Client: The site that interests me has a phenylalanine in one of its helices, just ahead of a short loop. It belongs to the UPF0122 protein SAMN02746064_00083 from Eubacteriaceae, and the binder is a nanobody.

The target sequence, possibly one domain of the protein, is: MDKFFEIPILYDYYGDFLTDKQKQAIYFYYNLNYSLAEIGEKMGITRQGVRDTLVRSEEALYNFEEKLKLVEKFNRINKVISDSITGLKKAQDHISDRIAVDEIKKVQAELEGLLEEN

The starting nanobody is: QVQLQESGGGLVQPGGSLRLSCAASGSSISDYFGGWYRQAPGKQREPVAISVTEDDSIYAEPVKGRFTISRDNAQNKVYLQMNSLKPEDTAVYYCWLLDQEILIRSWGQGTQVTVSS

Co-folded model of the target and the binder:
Amino acid sequence: MDKFFEIPILYDYYGDFLTDKQKQAIYFYYNLNYSLAEIGEKMGITRQGVRDTLVRSEEALYNFEEKLKLVEKFNRINKVISDSITGLKKAQDHISDRIAVDEIKKVQAELEGLLEEN
Amino acid sequence: QVQLQESGGGLVQPGGSLRLSCAASGSSISDYFGGWYRQAPGKQREPVAISVTEDDSIYAEPVKGRFTISRDNAQNKVYLQMNSLKPEDTAVYYCWLLDQEILIRSWGQGTQVTVSS
């Protein structure tokens, strides 16, 4: 999996574990697409210092996920919620009781709300 | 429903040490990640350390090497040993548990740690 895709996701989950300097370097590089030279100017360090900070920060982010697996676990939970919504929508097609359908729609709305929060 | 109670906070000089304790009740902590978050005045709550198992832990980068988290699953407690304390460690420290499978969180009430001359 490409770091360019993976690091922003890991940062959303684990960025608060990093130092302020590490957070800045990751955010400037991956989210704002600044060059190493541009980041060095903003942070007052060399291009090599920026590269070293990024490497250490990336290693830390991957290690946090290796041990906690929060991205993996939330993806699994979100898939179960999505599949449940799909199943409830299909079940409604076979139910003529309007009161029962209304109750199912309430549960669907609650599940859809959880996906938006995750 | 797990309930959490912290203790061990207080005032300490720079370079000093404190040990925080968190007692859990209502459920076994063996099914949880357990750890500590902190919130300094005017800042967002941030992670400090998380105990993954009795033998495995992770640390936020600013505290790595100075703080040691541990847990005792039999006594249902999580501990934070804080050494080489700095003024920037001043915060309310919250005990925290996360169910490893369904990811439901529980928070303690918090204990104040103040590092000042």
């Amino acid at each position: 999996m490409d770091k360019f895709f993976e690091i922003p996701i890991l940062y959303d989950y684990y960025g608060d574990f990093l130092t302020d300097k590490q957070k800045q370097a990751i955010y400037f590089y991956y989210n704002l697409n600044y060059s190493l030279a541009e980041i060095g100017e903003k942070m007052g360090i060399t291009r090599q210092g920026v590269r070293d900070t990024l490497v250490r920060s990336e290693e830390a982010l991957y290690n946090f996920e290796e041990k906690l697996k929060l991205v993996e676990k939330f993806n699994r939970i979100n898939k179960v919620i999505s599949d449940s919504i799909t199943g409830l929508k299909k079940a409604q097609d076979h139910i003529s009781d309007r009161i029962a359908v209304d109750e199912i729609k309430k549960v669907q709305a609650e599940l859809e709300g959880l996906l938006e929060e995750n | 429903q797990v309930q959490l109670q912290e203790s061990g906070g207080g005032l300490v000089q720079p370079g000093g040490s404190l040990r925080l304790s968190c007692a859990a009740s209502g459920s076994s902590i063996s099914d949880y990640f357990g750890g500590w978050y902190r919130q300094a005045p005017g800042k967002q709550r941030e992670p400090v350390a998380i105990s993954v198992t009795e033998d495995d832990s992770i640390y936020a980068e600013p505290v790595k090497g100075r703080f040691t988290i541990s847990r005792d699953n039999a006594q249902n407690k999580v501990y934070l040993q804080m050494n080489s304390l700095k003024p920037e460690d001043t915060a309310v420290y919250y005990c925290w548990l996360l169910d490893q499978e369904i990811l439901i969180r529980s928070w303690g009430q918090g204990t104040q740690v103040t590092v000042s001359s």

How do they meet?

Consultant: All structures and outcomes here are computed, so experiments might find different effects on binding. Numbering runs sequentially along each chain, with no antibody scheme.

Your phenylalanine is target Phe17, which forms a hydrophobic patch with Phe64 and Leu68. The binder covers it with Ile50 and Ile58 of CDR2, helped by Phe33 of CDR1 and framework residues Pro47 and Ala60. CDR3 reaches target Lys73, Phe74 and Ile77. Each variant is compared with the working design, the best one up to that point.

Client: What does Phe33→Trp + Leu103→Phe do?

Consultant: Predicted binding is sharply reduced. In the starting design, binder Phe33 rests on target Leu68, and Leu103 in CDR3 lies against Lys73, Phe74 and Ile77. With both enlarged, no reliable binding arrangement emerges. Crowding is plausible, but either swap could be responsible.

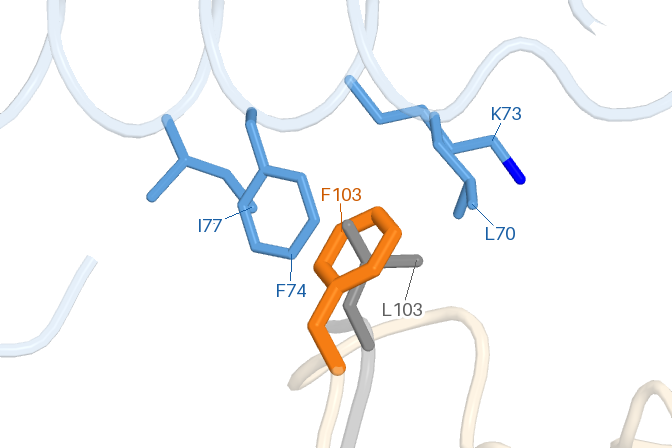
Leu103→Phe beside target Leu70, Lys73, Phe74 and Ile77, with the old side chain gray, the new one orange and target residues blue. These views use one predicted model apiece and draw its polar contacts as dashes; the text goes by what most predictions agree on, which may be fewer bonds.

Client: And Asp56→Gln, in CDR2?

Consultant: That is predicted to destabilize the complex. Binder Asp56 forms a salt bridge with target Lys67. Glutamine still touches the lysine but is neutral, so the lost charge pairing probably explains the result.

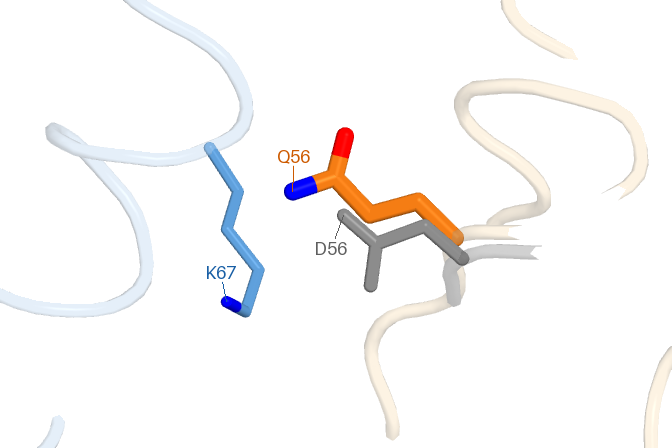
Asp56→Gln with target Lys67.

Client: How does Ile50→Val fare?

Consultant: Predicted binding is essentially unchanged. Isoleucine spans target Phe17 and Leu68, while valine, one carbon shorter, keeps only Phe17. That reach to Leu68 seems dispensable, but with no gain the working design retains Ile50.

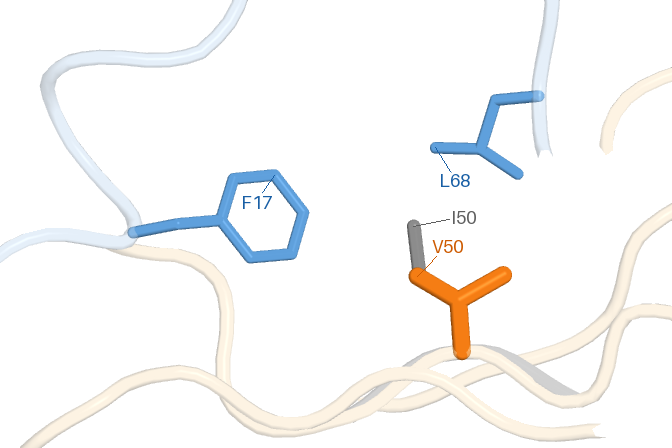
Ile50→Val with target Phe17 and Leu68.

Client: What about Gln100→Glu, in CDR3?

Consultant: It reduces predicted binding. The backbone of binder residue 100 hydrogen-bonds to target Lys73 when that residue is glutamine, whereas the glutamate hardly reaches the lysine. An acid near a lysine sounds attractive, but no salt bridge appears, and the loop may settle differently.

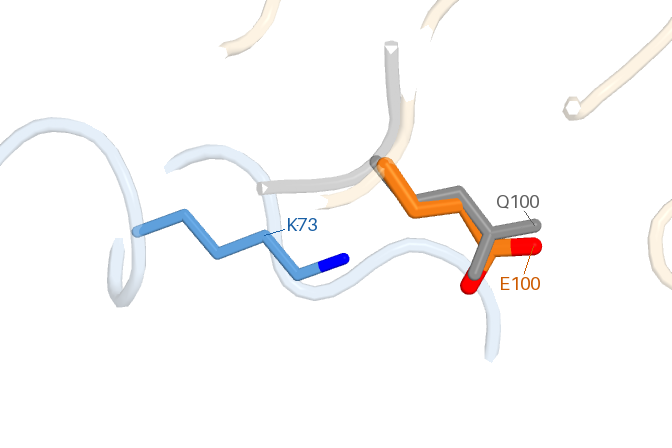
Gln100→Glu with target Lys73.

Client: Suppose CDR3 takes Leu98→Tyr + Gln100→Tyr.

Consultant: The pair is predicted to destabilize the complex severely. Binder Leu98 only grazes target Leu70, and Gln100 supplies the backbone bond to Lys73. The variant cannot be placed with confidence. The rings may be too bulky for this loop, though their effects cannot be separated.

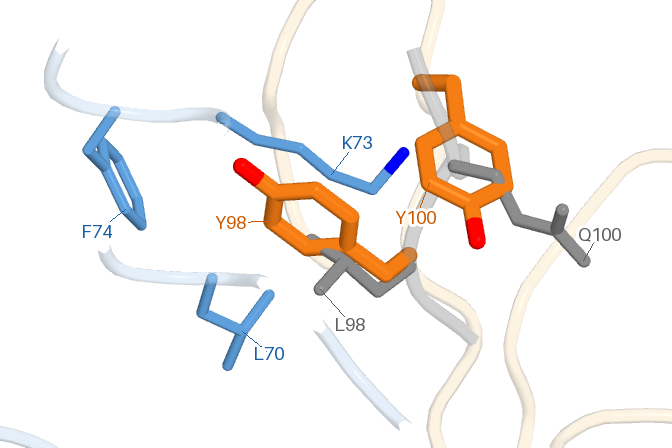
Leu98→Tyr + Gln100→Tyr laid onto the working design's pose, with target Leu70, Lys73 and Phe74.

Client: What happens with Tyr59→His, in CDR2?

Consultant: Predicted binding is improved, and His59 enters the working design. The tyrosine brushes target Phe17 and Phe64, and the histidine brushes only Phe64, so its own contacts do not explain the gain. Elsewhere, binder Phe33 now leans on target Lys73, which may reflect a small shift in how the nanobody sits.

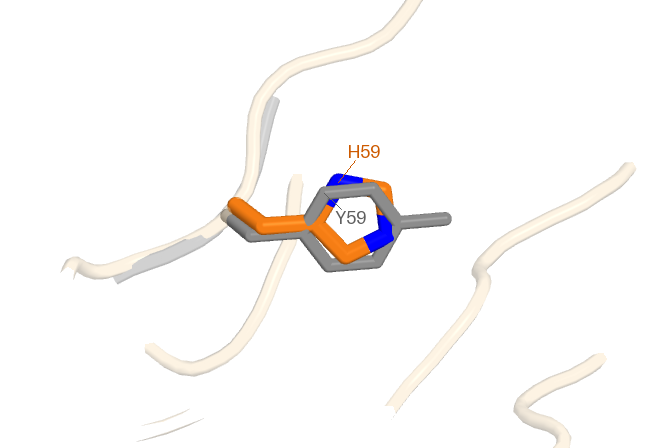
Tyr59→His, with no target residue close enough to be drawn.

Client: How about Ile50→Leu?

Consultant: Here predicted binding is greatly reduced. Leucine touches target Phe17 and Leu68 just as isoleucine does, so the contacts offer no explanation. Shape might: isoleucine and the tolerated valine both branch right next to the backbone, while leucine branches one carbon farther out.

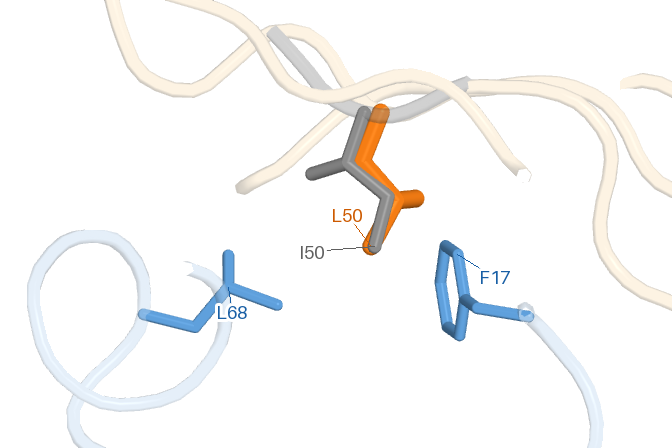
Ile50→Leu with target Phe17 and Leu68.

Client: What comes of Phe33→Glu?

Consultant: It is predicted to destabilize the complex heavily. The binder's ring lies against target Leu68 and Lys73, and with glutamate there is no dependable pose. Any attraction to the lysine presumably fails to repay losing the ring and putting a charge beside a leucine.

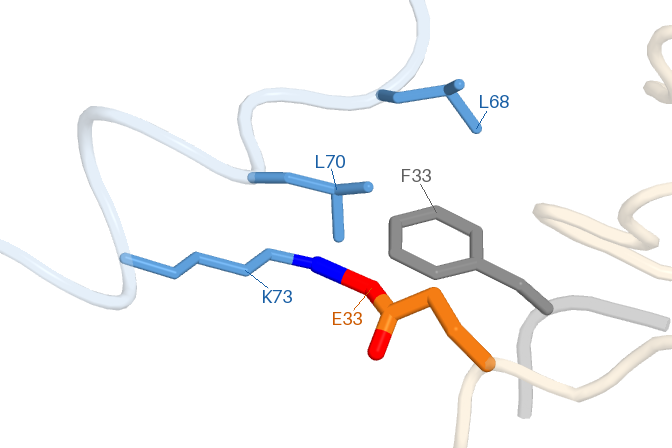
Phe33→Glu with target Leu68, Leu70 and Lys73.

Client: And Ile50→Tyr + Val52→Ile, both in CDR2?

Consultant: Predicted binding is reduced by a wide margin. Tyr50 keeps the contacts with target Phe17 and Leu68, and Ile52 presses on Lys67 and Leu68, which valine only skims. More contact therefore need not mean a better fit. I suspect the tyrosine, given how poorly leucine fares there, but neither swap is isolated.

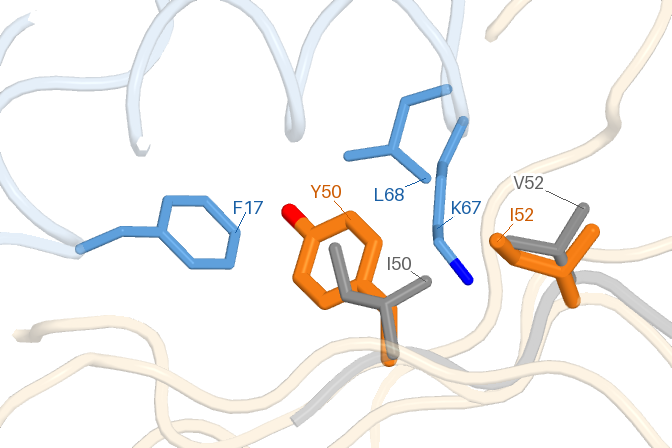
Ile50→Tyr + Val52→Ile with target Phe17, Lys67 and Leu68.

Client: Where does Phe33→Met + Asp56→Ser land?

Consultant: Far below the working design in predicted binding. It removes both the ring on target Leu68 and Lys73 and the acid paired with Lys67, leaving no convincing pose. Losing that acid is already costly in the glutamine variant, so methionine's share is unknown.

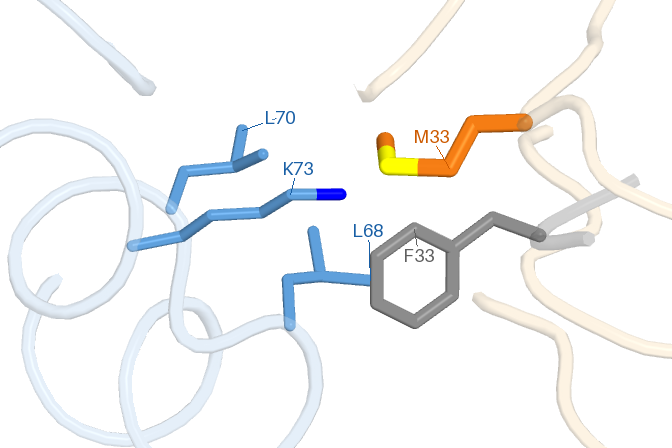
Phe33→Met with target Leu68, Leu70 and Lys73.

Client: What is the result of Phe33→Leu + Ile50→Arg?

Consultant: A steep destabilization of the complex is predicted. Binder Phe33 and Ile50 both cover target Leu68, with Ile50 also on Phe17, and the variant's placement is uncertain. A long, charged arginine seems ill suited to that greasy surface, although the missing ring may matter too.

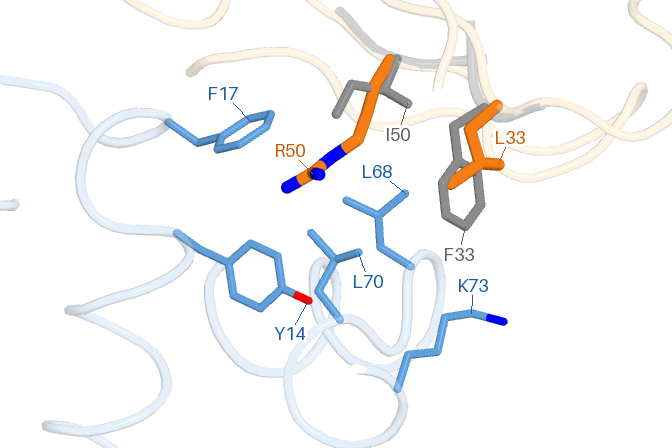
Phe33→Leu + Ile50→Arg laid onto the working design's pose, with target Tyr14, Phe17, Leu68, Leu70 and Lys73.

Client: What does Ile58→Phe give?

Consultant: Strongly reduced predicted binding. Binder Ile58 nestles among target Phe17, Phe64, Lys67 and Leu68. Phenylalanine is also hydrophobic, yet it yields no trustworthy pose, which suggests that the space is too tight for a rigid ring.

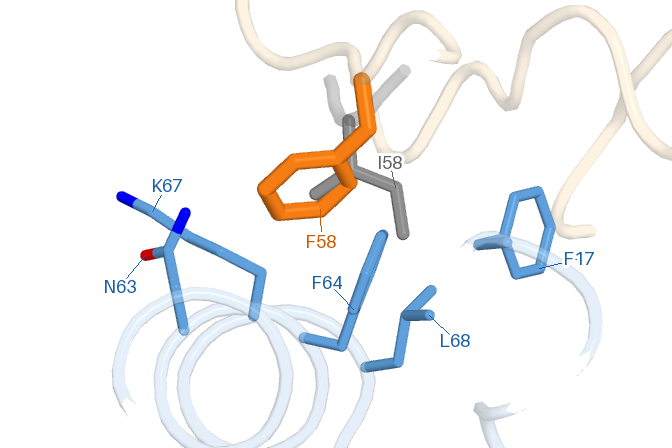
Ile58→Phe with target Phe17, Asn63, Phe64, Lys67 and Leu68.

Client: How does Val52→Tyr + Leu103→Ile turn out?

Consultant: This variant is predicted to destabilize the complex greatly. Binder Val52 sits at the edge of target Lys67 and Leu68, while Leu103 meets Lys73, Phe74 and Ile77. No clear arrangement survives the swaps. Tyrosine might crowd CDR2, or isoleucine's branching might spoil the CDR3 fit.

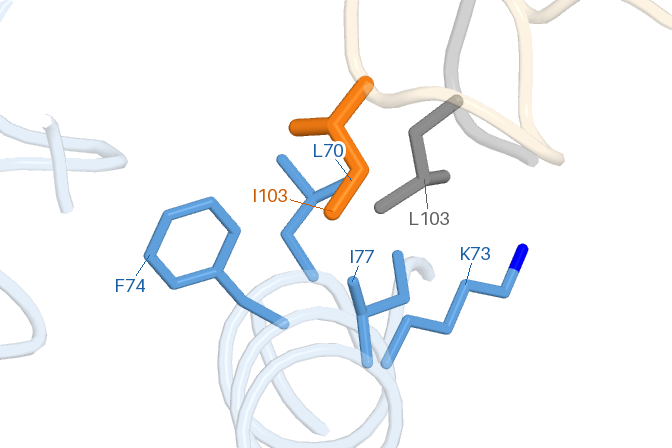
Leu103→Ile with target Leu70, Lys73, Phe74 and Ile77.

Client: And Ile58→Val?

Consultant: It is predicted to stabilize the complex, so Val58 joins His59 in the working design. Valine gives up target Phe17 but keeps Phe64, Lys67 and Leu68, and binder Glu61 gains a contact with target Ala60. The smaller side chain may let the nanobody settle more comfortably, consistent with phenylalanine's poor showing here.

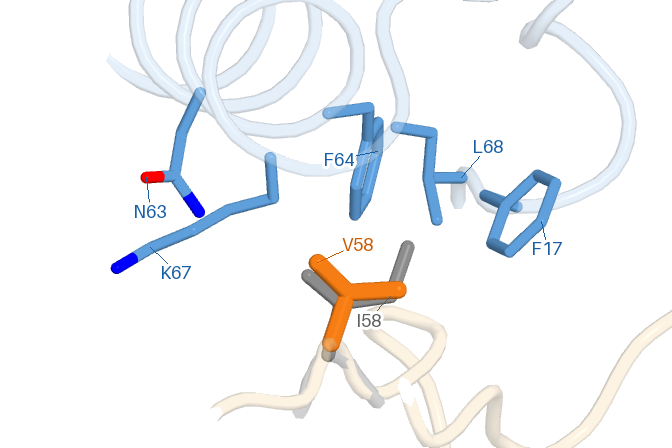
Ile58→Val with target Phe17, Asn63, Phe64, Lys67 and Leu68.

Client: What about Phe33→Tyr + Arg105→Gly?

Consultant: Predicted binding is improved, and both swaps are carried forward. By this stage binder Phe33 touches target Leu68, Leu70 and Lys73. Tyrosine stays against the leucines and adds hydrogen bonds to the Leu68 backbone and to Lys73. Position 105 in CDR3 has no lasting target contact as either arginine or glycine. Meanwhile, binder Glu61 loses a salt bridge with target Arg56. The new hydrogen bonds are a plausible source of the gain, but a contribution from Gly105 cannot be excluded.

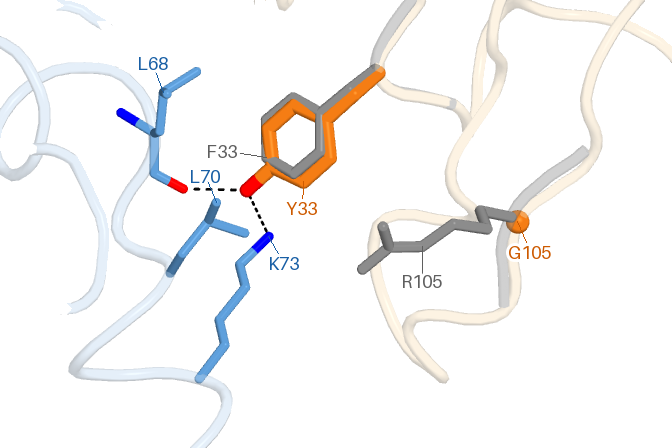
Phe33→Tyr + Arg105→Gly with target Leu68, Leu70 and Lys73.

Client: What does Val58→Tyr do?

Consultant: Predicted binding is drastically reduced. Binder Val58 fits against target Phe64, Lys67 and Leu68, whereas tyrosine leaves the pose unresolved. As with phenylalanine, the likely trouble is a large ring in a small space.

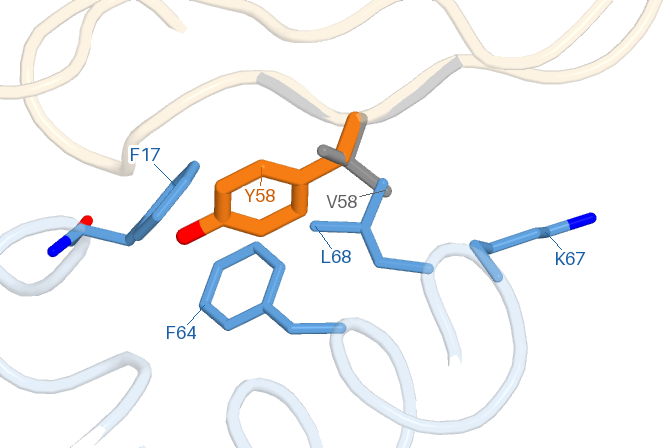
Val58→Tyr laid onto the working design's pose, with target Phe17, Phe64, Lys67 and Leu68.

Client: Which design is best overall?

Consultant: The one carrying Phe33→Tyr + Ile58→Val + Tyr59→His + Arg105→Gly. Its predicted binding is greatly improved over the start, and its interface is modelled with confidence.

Its sequence is: QVQLQESGGGLVQPGGSLRLSCAASGSSISDYYGGWYRQAPGKQREPVAISVTEDDSVHAEPVKGRFTISRDNAQNKVYLQMNSLKPEDTAVYYCWLLDQEILIGSWGQGTQVTVSS

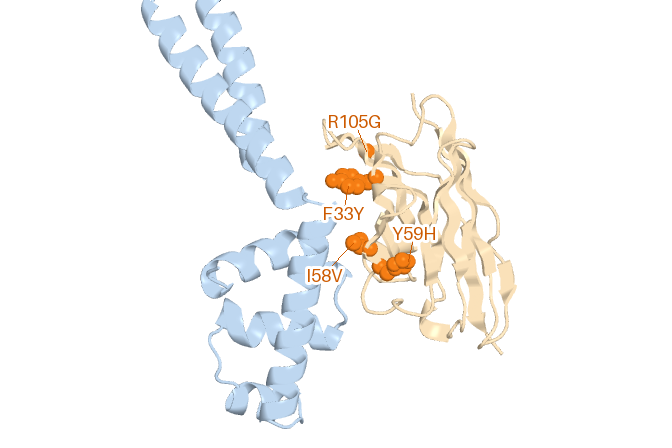
The whole final complex, with the target pale blue, the binder pale orange and the side chains that differ from the start as orange spheres.

Client: So what does this target want from a binder?

Consultant: The predictions favor compact side chains, branched next to the backbone, over target Phe17, Phe64 and Leu68: isoleucine or valine at binder position 50, and valine at 58. At 33 they favor a six-membered aromatic ring, with the best design's tyrosine both covering the target's leucines and making hydrogen bonds. They also favor aspartate at 56 to pair with target Lys67, glutamine over glutamate at 100, and histidine over tyrosine at 59.

Binder Leu103 holds the patch at target Lys73, Phe74 and Ile77, though it is never varied alone. The framework contributes throughout without being varied: Pro47 and Ala60 rest on target Phe17, Glu61 bonds to the Phe17 backbone and, in the best design, to Gln22, and Pro62 meets the loop at Leu18 and Thr19.

The predictions argue against rings at 58, leucine at 50, glutamate at 33 and giving up the charge at 56. Every paired swap that adds bulk at 50, 52 or in CDR3 also fares badly, so a close fit appears to matter more here than extra surface.